# Exploring a minibinder's interface with a fungal protein, one mutation at a time

The target was a kinase domain-containing protein from Helotiales, and the sequence used may represent a single domain of it.

Target sequence: MSYNVYLIDRFGLPRNHHIIFVETHENGNGTGFVYQVTGSTQTGMEHEHKSTQRPEDSASFAGLKKFLGTVSHENYSSVASVVDGIPPPKKQFDGPRRIAPKEPVRRCQEWTQEAIEALMERGVLDTSAEEIISA

Starting minibinder, 67 residues: MSERERMERFVEEVLERYMGDYLRAEAKSPEDEERLKQRVASGLRALFRKHGGDREAALAEFMRLLA

Predicted complex (target, then binder):
């Protein structure tokens, strides 16, 4: 038994916010858990995971629900610990000024990609079903 | 000052104060920078209207969207 895992976007600026969604159906068809960072580059960001309604039904849904693969029921409990091992983006701006202008900007989208890669590297996220469909 | 003028001043001030270095760091080209600027401007107008012209509330929500 396994859960489908999706990349979700929600409205954000200057680019959309990205979220990892594990579709557990625990509170109804299409519901599940989100794993993300919250906050901003003005304040720094923090890890968050919480139950949620269907992503498509959120007022902030920006139209992306991309299948990433699956997580087994056995490995599901590891999702939180793996993504929490990826440091959240720090405060990077003080008003209009970059704090460290030689460093690349690292925001929620970068954190999310790193978290997905960590989930794959640890064998928690299984992308073989996505590879079969895409081929 | 009209509501529209208040809104556009708010947008311009936020772009100047918070977005110049941010958009340059984020953009892949001058065209992309202009596109992102217009996206931010549109979002700020929507927030200004949503909060009934309360620029402090609109700015607070805008800052939460800079994820």

The site consisted mostly of target loops: Phe11 to Asn16, Gly39 to Gln42, and a stretch from Phe93 to Arg107. It mixed hydrophobic side chains with several arginines.

All binding outcomes here, like the structures behind them, came from computational prediction rather than experiment. Each mutant was made from, and compared with, the baseline, meaning the best design so far.

## 1. Tryptophan in place of Arg39

Arg39, on the binder's second helix, hydrogen-bonded to the target's Asn16 and the backbone of Gly12 and Pro14, and lay against Leu13 and Arg15. Tryptophan here was predicted to diminish binding sharply.

Its ring touched target Leu13 and Pro14 but made none of those hydrogen bonds, which probably held the loop against the helix. The starting design remained the baseline.

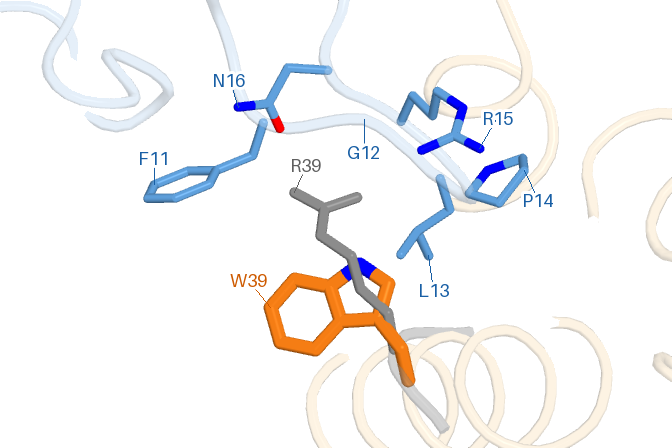
Tryptophan (orange) in place of Arg39 (gray), with target residues Phe11 to Asn16 in blue. Throughout, dashed lines are the polar contacts of just the one model drawn; the description keeps to bonds found in a majority of the models.

## 2. Valine in place of Arg39

This mutant traded the same hydrogen-bonding arginine for a small, branched side chain. It was expected to be a weaker binder.

Valine only grazed target Leu13 and Pro14. It apparently lacked both the reach and the polar groups to engage the loop.

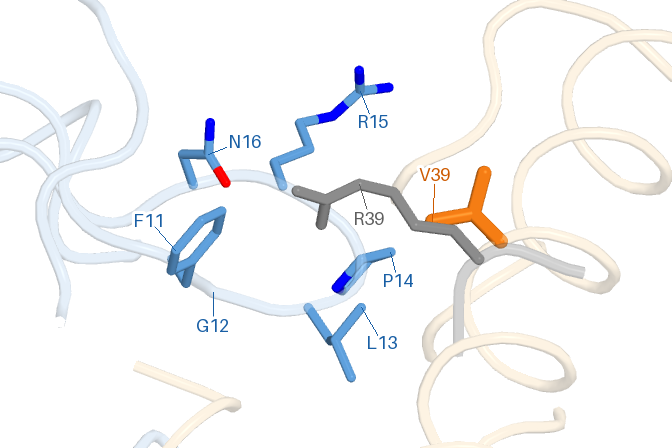
Valine in place of Arg39, with the target loop from Phe11 to Asn16.

## 3. Glutamine in place of Leu36

The binder's Leu36 rested against target Pro14 and Arg15. Introducing polar glutamine was predicted to be harmful.

Glutamine scarcely reached Pro14, and target Arg15 also lost its backbone hydrogen bond with binder Glu26 and its salt bridge with binder Asp32. Leucine may have helped position that arginine for its other partners.

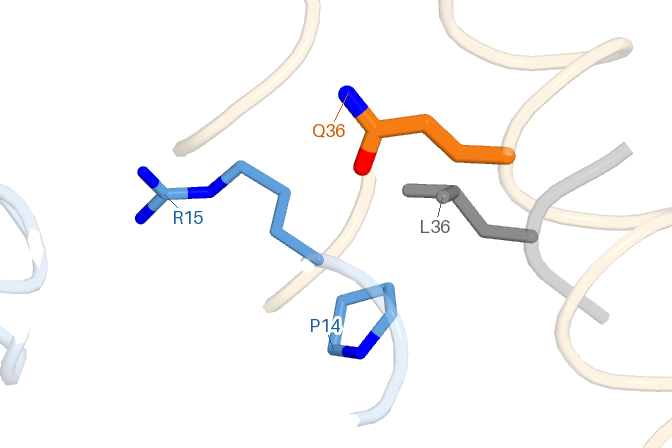
Glutamine in place of Leu36, with target Pro14 and Arg15.

## 4. Lysine in place of Leu36

Lysine brought a long, positively charged side chain to where leucine met target Pro14 and Arg15. The prediction was that it would be deleterious.

It kept contact with Pro14, but the same links to Arg15 disappeared. Charge repulsion was possible, although the similar result with uncharged glutamine pointed to the loss of leucine's packing.

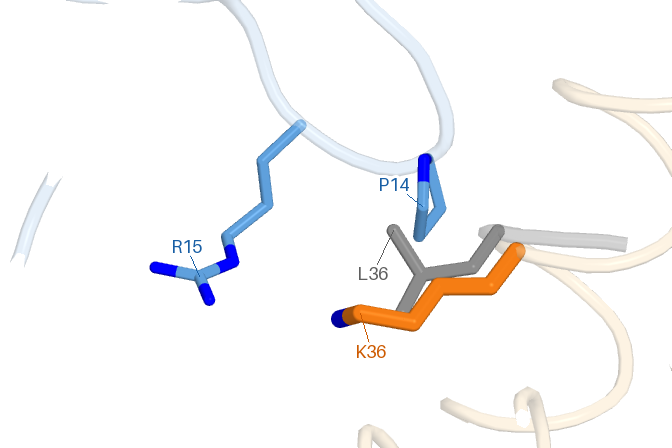
Lysine in place of Leu36, with target Pro14 and Arg15.

## 5. Phenylalanine in place of Arg39

A flat aromatic ring replaced the arginine that bonded to target Gly12, Pro14 and Asn16. The result was expected to be a weaker binder.

Phenylalanine lay against target Leu13, Pro14 and Arg15 without hydrogen bonding. Together, the three substitutions suggested that hydrophobic contact could not stand in for arginine's hydrogen-bond donors.

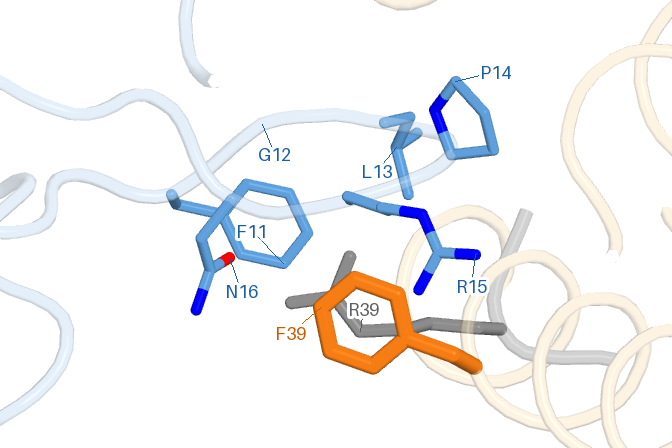
Phenylalanine in place of Arg39, with target Phe11 to Asn16.

## 6. Isoleucine in place of Tyr22

Tyr22, on the binder's first helix, touched target Pro14, Phe93 and Arg107 and hydrogen-bonded to Thr41 and Arg107. Isoleucine was predicted to be neutral and was not carried forward.

It retained only the Pro14 and Phe93 contacts, while binder Leu65 met target Leu13 and binder Ala67 gained a backbone hydrogen bond to target Arg107. Either tyrosine's hydrogen bonds added little or these gains offset their loss.

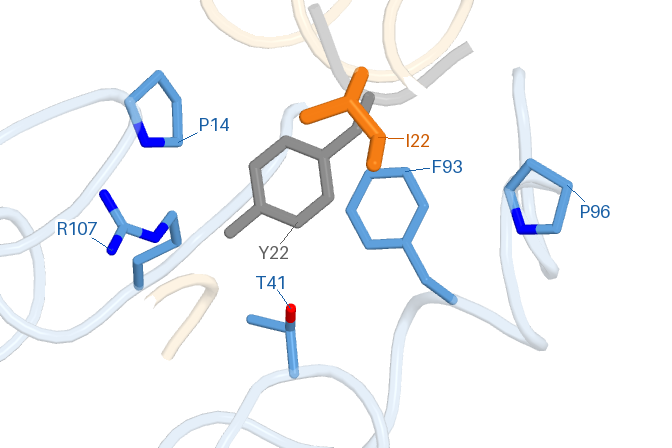
Isoleucine in place of Tyr22, with target Pro14, Thr41, Phe93 and Arg107.

## 7. Lysine in place of Arg17

The binder's Arg17 only brushed target Gly95 and Pro96. Swapping one positive side chain for another was predicted to be harmless, and the baseline stayed.

Lysine grazed Pro96, and binder Tyr18 lost contact with target Gly95. This edge of the interface seemed to contribute little.

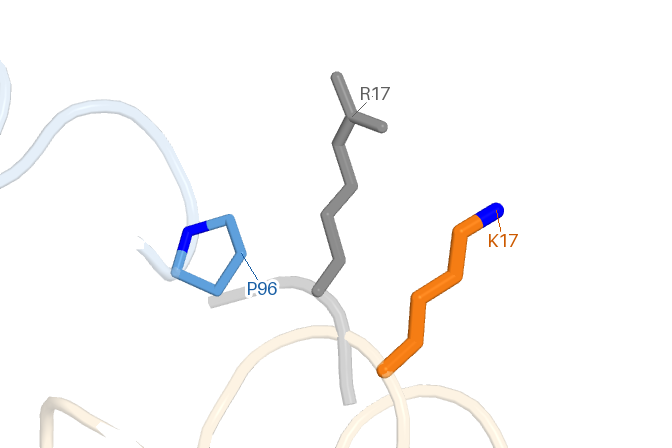
Lysine in place of Arg17, with target Pro96.

## 8. Serine in place of Ala25

Serine added a hydroxyl to binder Ala25, which sat against target Arg98. The mutant was expected to be neither a stronger nor a weaker binder, so alanine remained.

Serine touched target Val105 instead, and binder Asp21 stopped packing against Arg98. The changes may have roughly cancelled out.

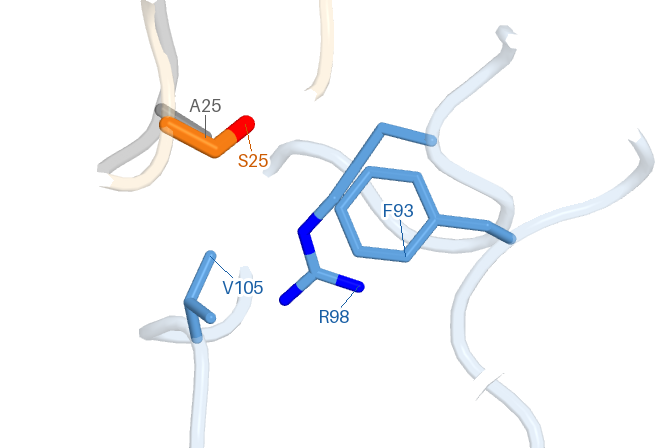
Serine in place of Ala25, with target Phe93, Arg98 and Val105.

## 9. Phenylalanine in place of Asp21

The binder's Asp21 contacted target Phe93 and Arg98 and hydrogen-bonded to the latter's backbone. Phenylalanine was predicted to diminish binding.

Only the Phe93 contact survived. Pairing two aromatic rings apparently did not repay the loss of a hydrogen bond and of a negative charge beside an arginine-rich loop.

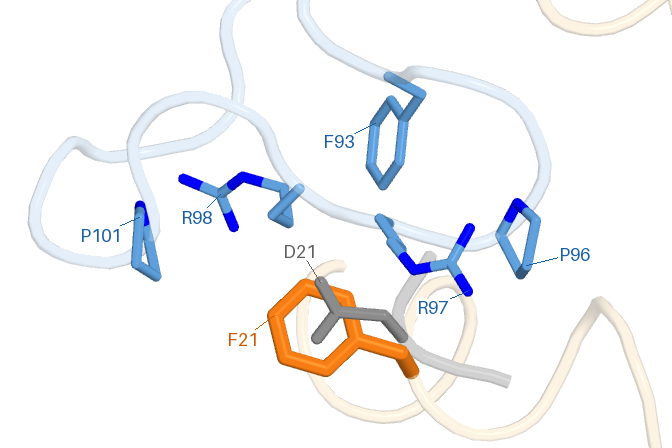
Phenylalanine in place of Asp21, with target Phe93, Pro96, Arg97 and Arg98.

## 10. Tyrosine in place of Arg17

This mutation removed the charge from the binder residue that skimmed target Gly95 and Pro96. Its predicted effect was neutral, and it was not kept.

Like lysine, tyrosine made only faint contact with Pro96, again suggesting a position too peripheral for its chemistry to matter much.

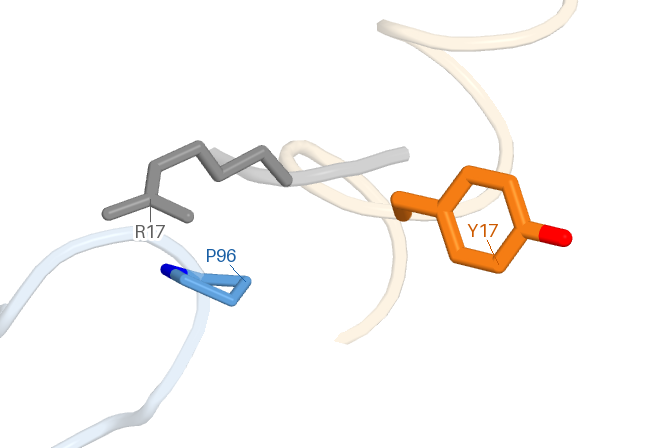
Tyrosine in place of Arg17, with target Pro96.

## 11. Glutamate in place of Tyr22

Glutamate put a negative charge where tyrosine met target Pro14, Thr41, Phe93 and Arg107. It was predicted to boost binding, and this mutant became the baseline.

Glu22 still touched Phe93 and formed a salt bridge with Arg107. That charge pairing probably outweighed the packing on target Pro14 lost both here and at binder Leu36.

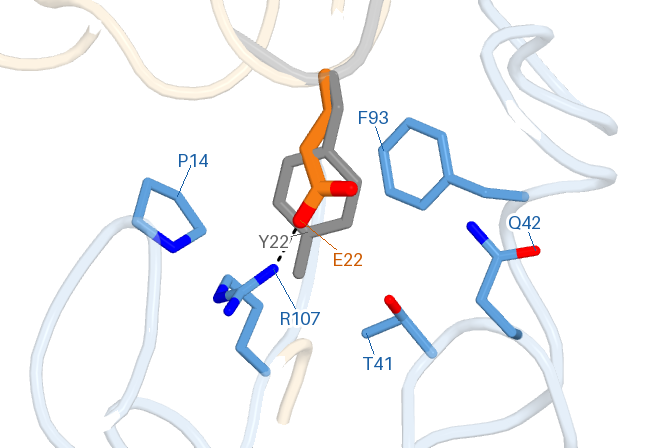
Glutamate in place of Tyr22, with target Pro14, Thr41, Phe93 and Arg107.

## 12. Lysine in place of Glu22

Lysine reversed the charge of binder Glu22, which touched target Phe93 and paired with Arg107. A much weaker binder was expected, so glutamate stayed.

Lysine kept the Phe93 contact and hydrogen-bonded to target Thr41, but the salt bridge was gone. A positive charge near Arg107 likely turned attraction into repulsion.

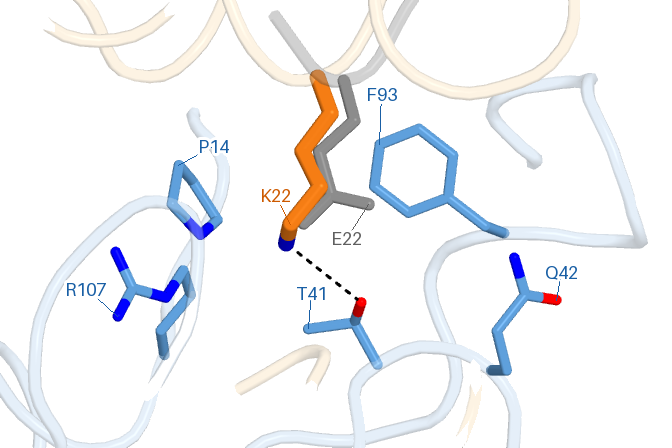
Lysine in place of Glu22, with target Pro14, Thr41, Phe93 and Arg107.

## 13. Aspartate in place of Leu65

In the baseline, Leu65 on the binder's third helix nestled against target Phe11, Gly12 and Leu13 and shared a backbone hydrogen bond with Leu13. Aspartate was predicted to be highly deleterious.

The backbone bond persisted but the packing vanished, and binder Leu66 lost its contacts with target Leu13 and Thr41. A short, charged side chain probably suited this hydrophobic patch poorly.

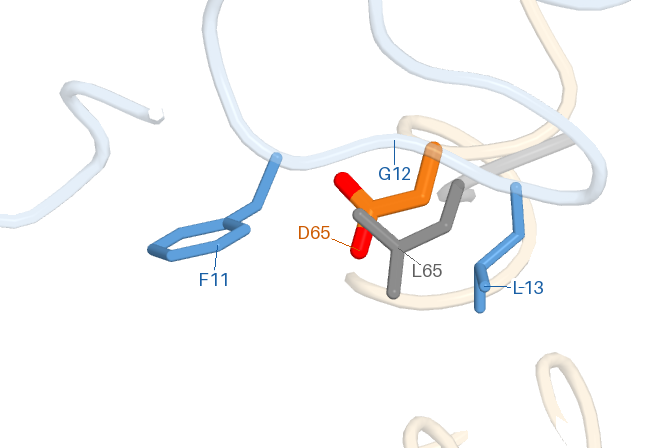
Aspartate in place of Leu65, with target Phe11, Gly12 and Leu13.

## 14. Leucine in place of Glu22

A nonpolar side chain replaced the glutamate that touched target Phe93 and bridged to Arg107. The mutation was predicted to be beneficial and was carried into a new baseline.

Leucine fitted against target Pro14, Phe93 and Arg107, while binder Tyr18, Leu23 and Ala25 gained contacts with target Gln42, Pro14 and Val105, respectively. Well-shaped hydrophobic packing seemed worth more than the salt bridge. Isoleucine, which branches closer to the backbone, had missed Arg107, and bulkier tyrosine may have fitted less snugly.

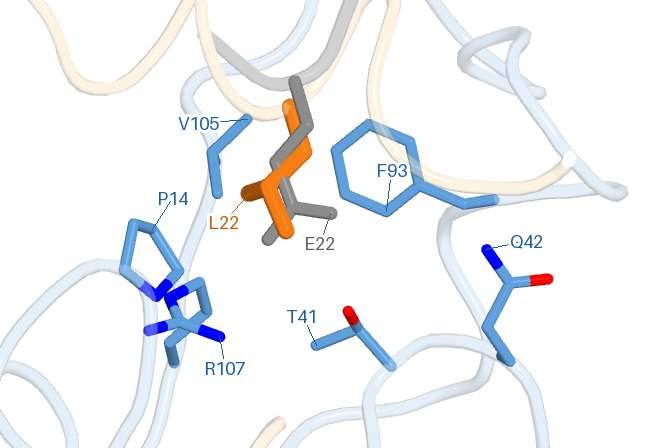
Leucine in place of Glu22, with target Pro14, Phe93, Val105 and Arg107.

## 15. Glutamate in place of Ala25

Binder Ala25 now touched both Arg98 and Val105 on the target. Glutamate was predicted to be harmless but no help, leaving the baseline unchanged.

It kept only the Val105 contact and formed no salt bridge with Arg98. Merely placing opposite charges near each other was apparently not enough.

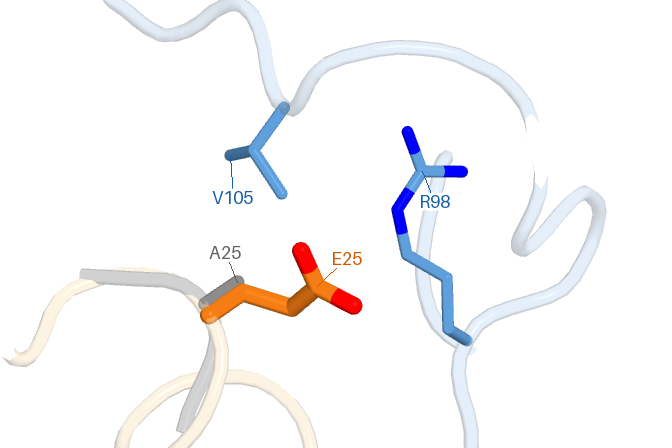
Glutamate in place of Ala25, with target Arg98 and Val105.

## 16. Glutamine in place of Met19

The binder's Met19 made only glancing contact with target Pro14 and Pro96. Glutamine, similar in size but polar, was predicted to be very harmful.

It had no consistent target contact, and binder Tyr18, Asp21 and Leu65 lost packing against target Gln42, Phe93 and Gly12, respectively. Methionine's own contacts did not explain so large an effect; it may have supported the binder's fold.

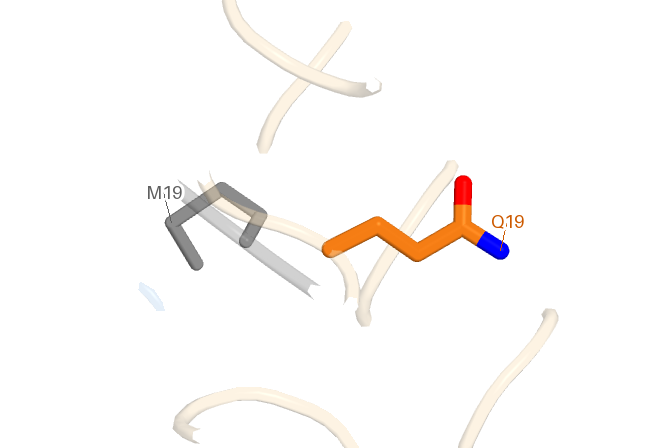
Glutamine in place of Met19, with the previous binder overlaid on the new pose.

## The resulting design and its lessons

The best design was mutant 14, expected to be a far stronger binder than the start, with a confidently predicted interface. Its only net mutation was leucine in place of Tyr22, reached by way of glutamate.

Final sequence: MSERERMERFVEEVLERYMGDLLRAEAKSPEDEERLKQRVASGLRALFRKHGGDREAALAEFMRLLA

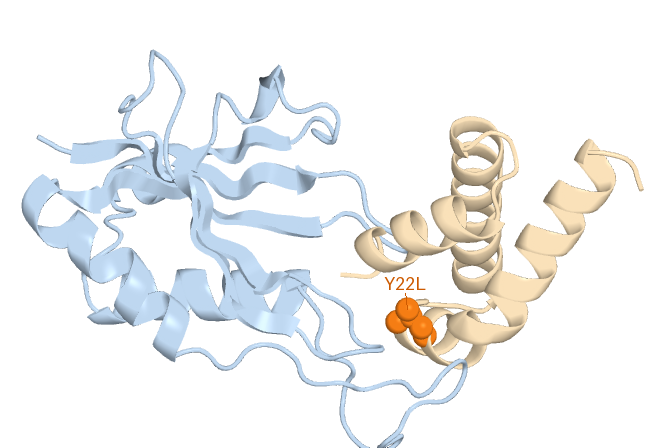
The final complex, with the target pale blue, the binder pale orange and its changed side chain, Leu22, as orange spheres.

The predictions favored a binder that held the target's Phe11 to Asn16 loop with a hydrogen-bonding arginine at position 39 and leucines at 36 and 65. Binder Glu26 and Asp32 supplied salt bridges to target Arg15, though neither was mutated. At binder position 22, facing target Pro14, Phe93 and Arg107, leucine was preferred, followed by glutamate. Aspartate at 21 and methionine at 19 were worth keeping, whereas 17 and 25 tolerated the changes tried.

The predictions argued against hydrophobic replacements at binder positions 21 and 39, polar or charged ones at 19, 36 and 65, and a positive charge at 22.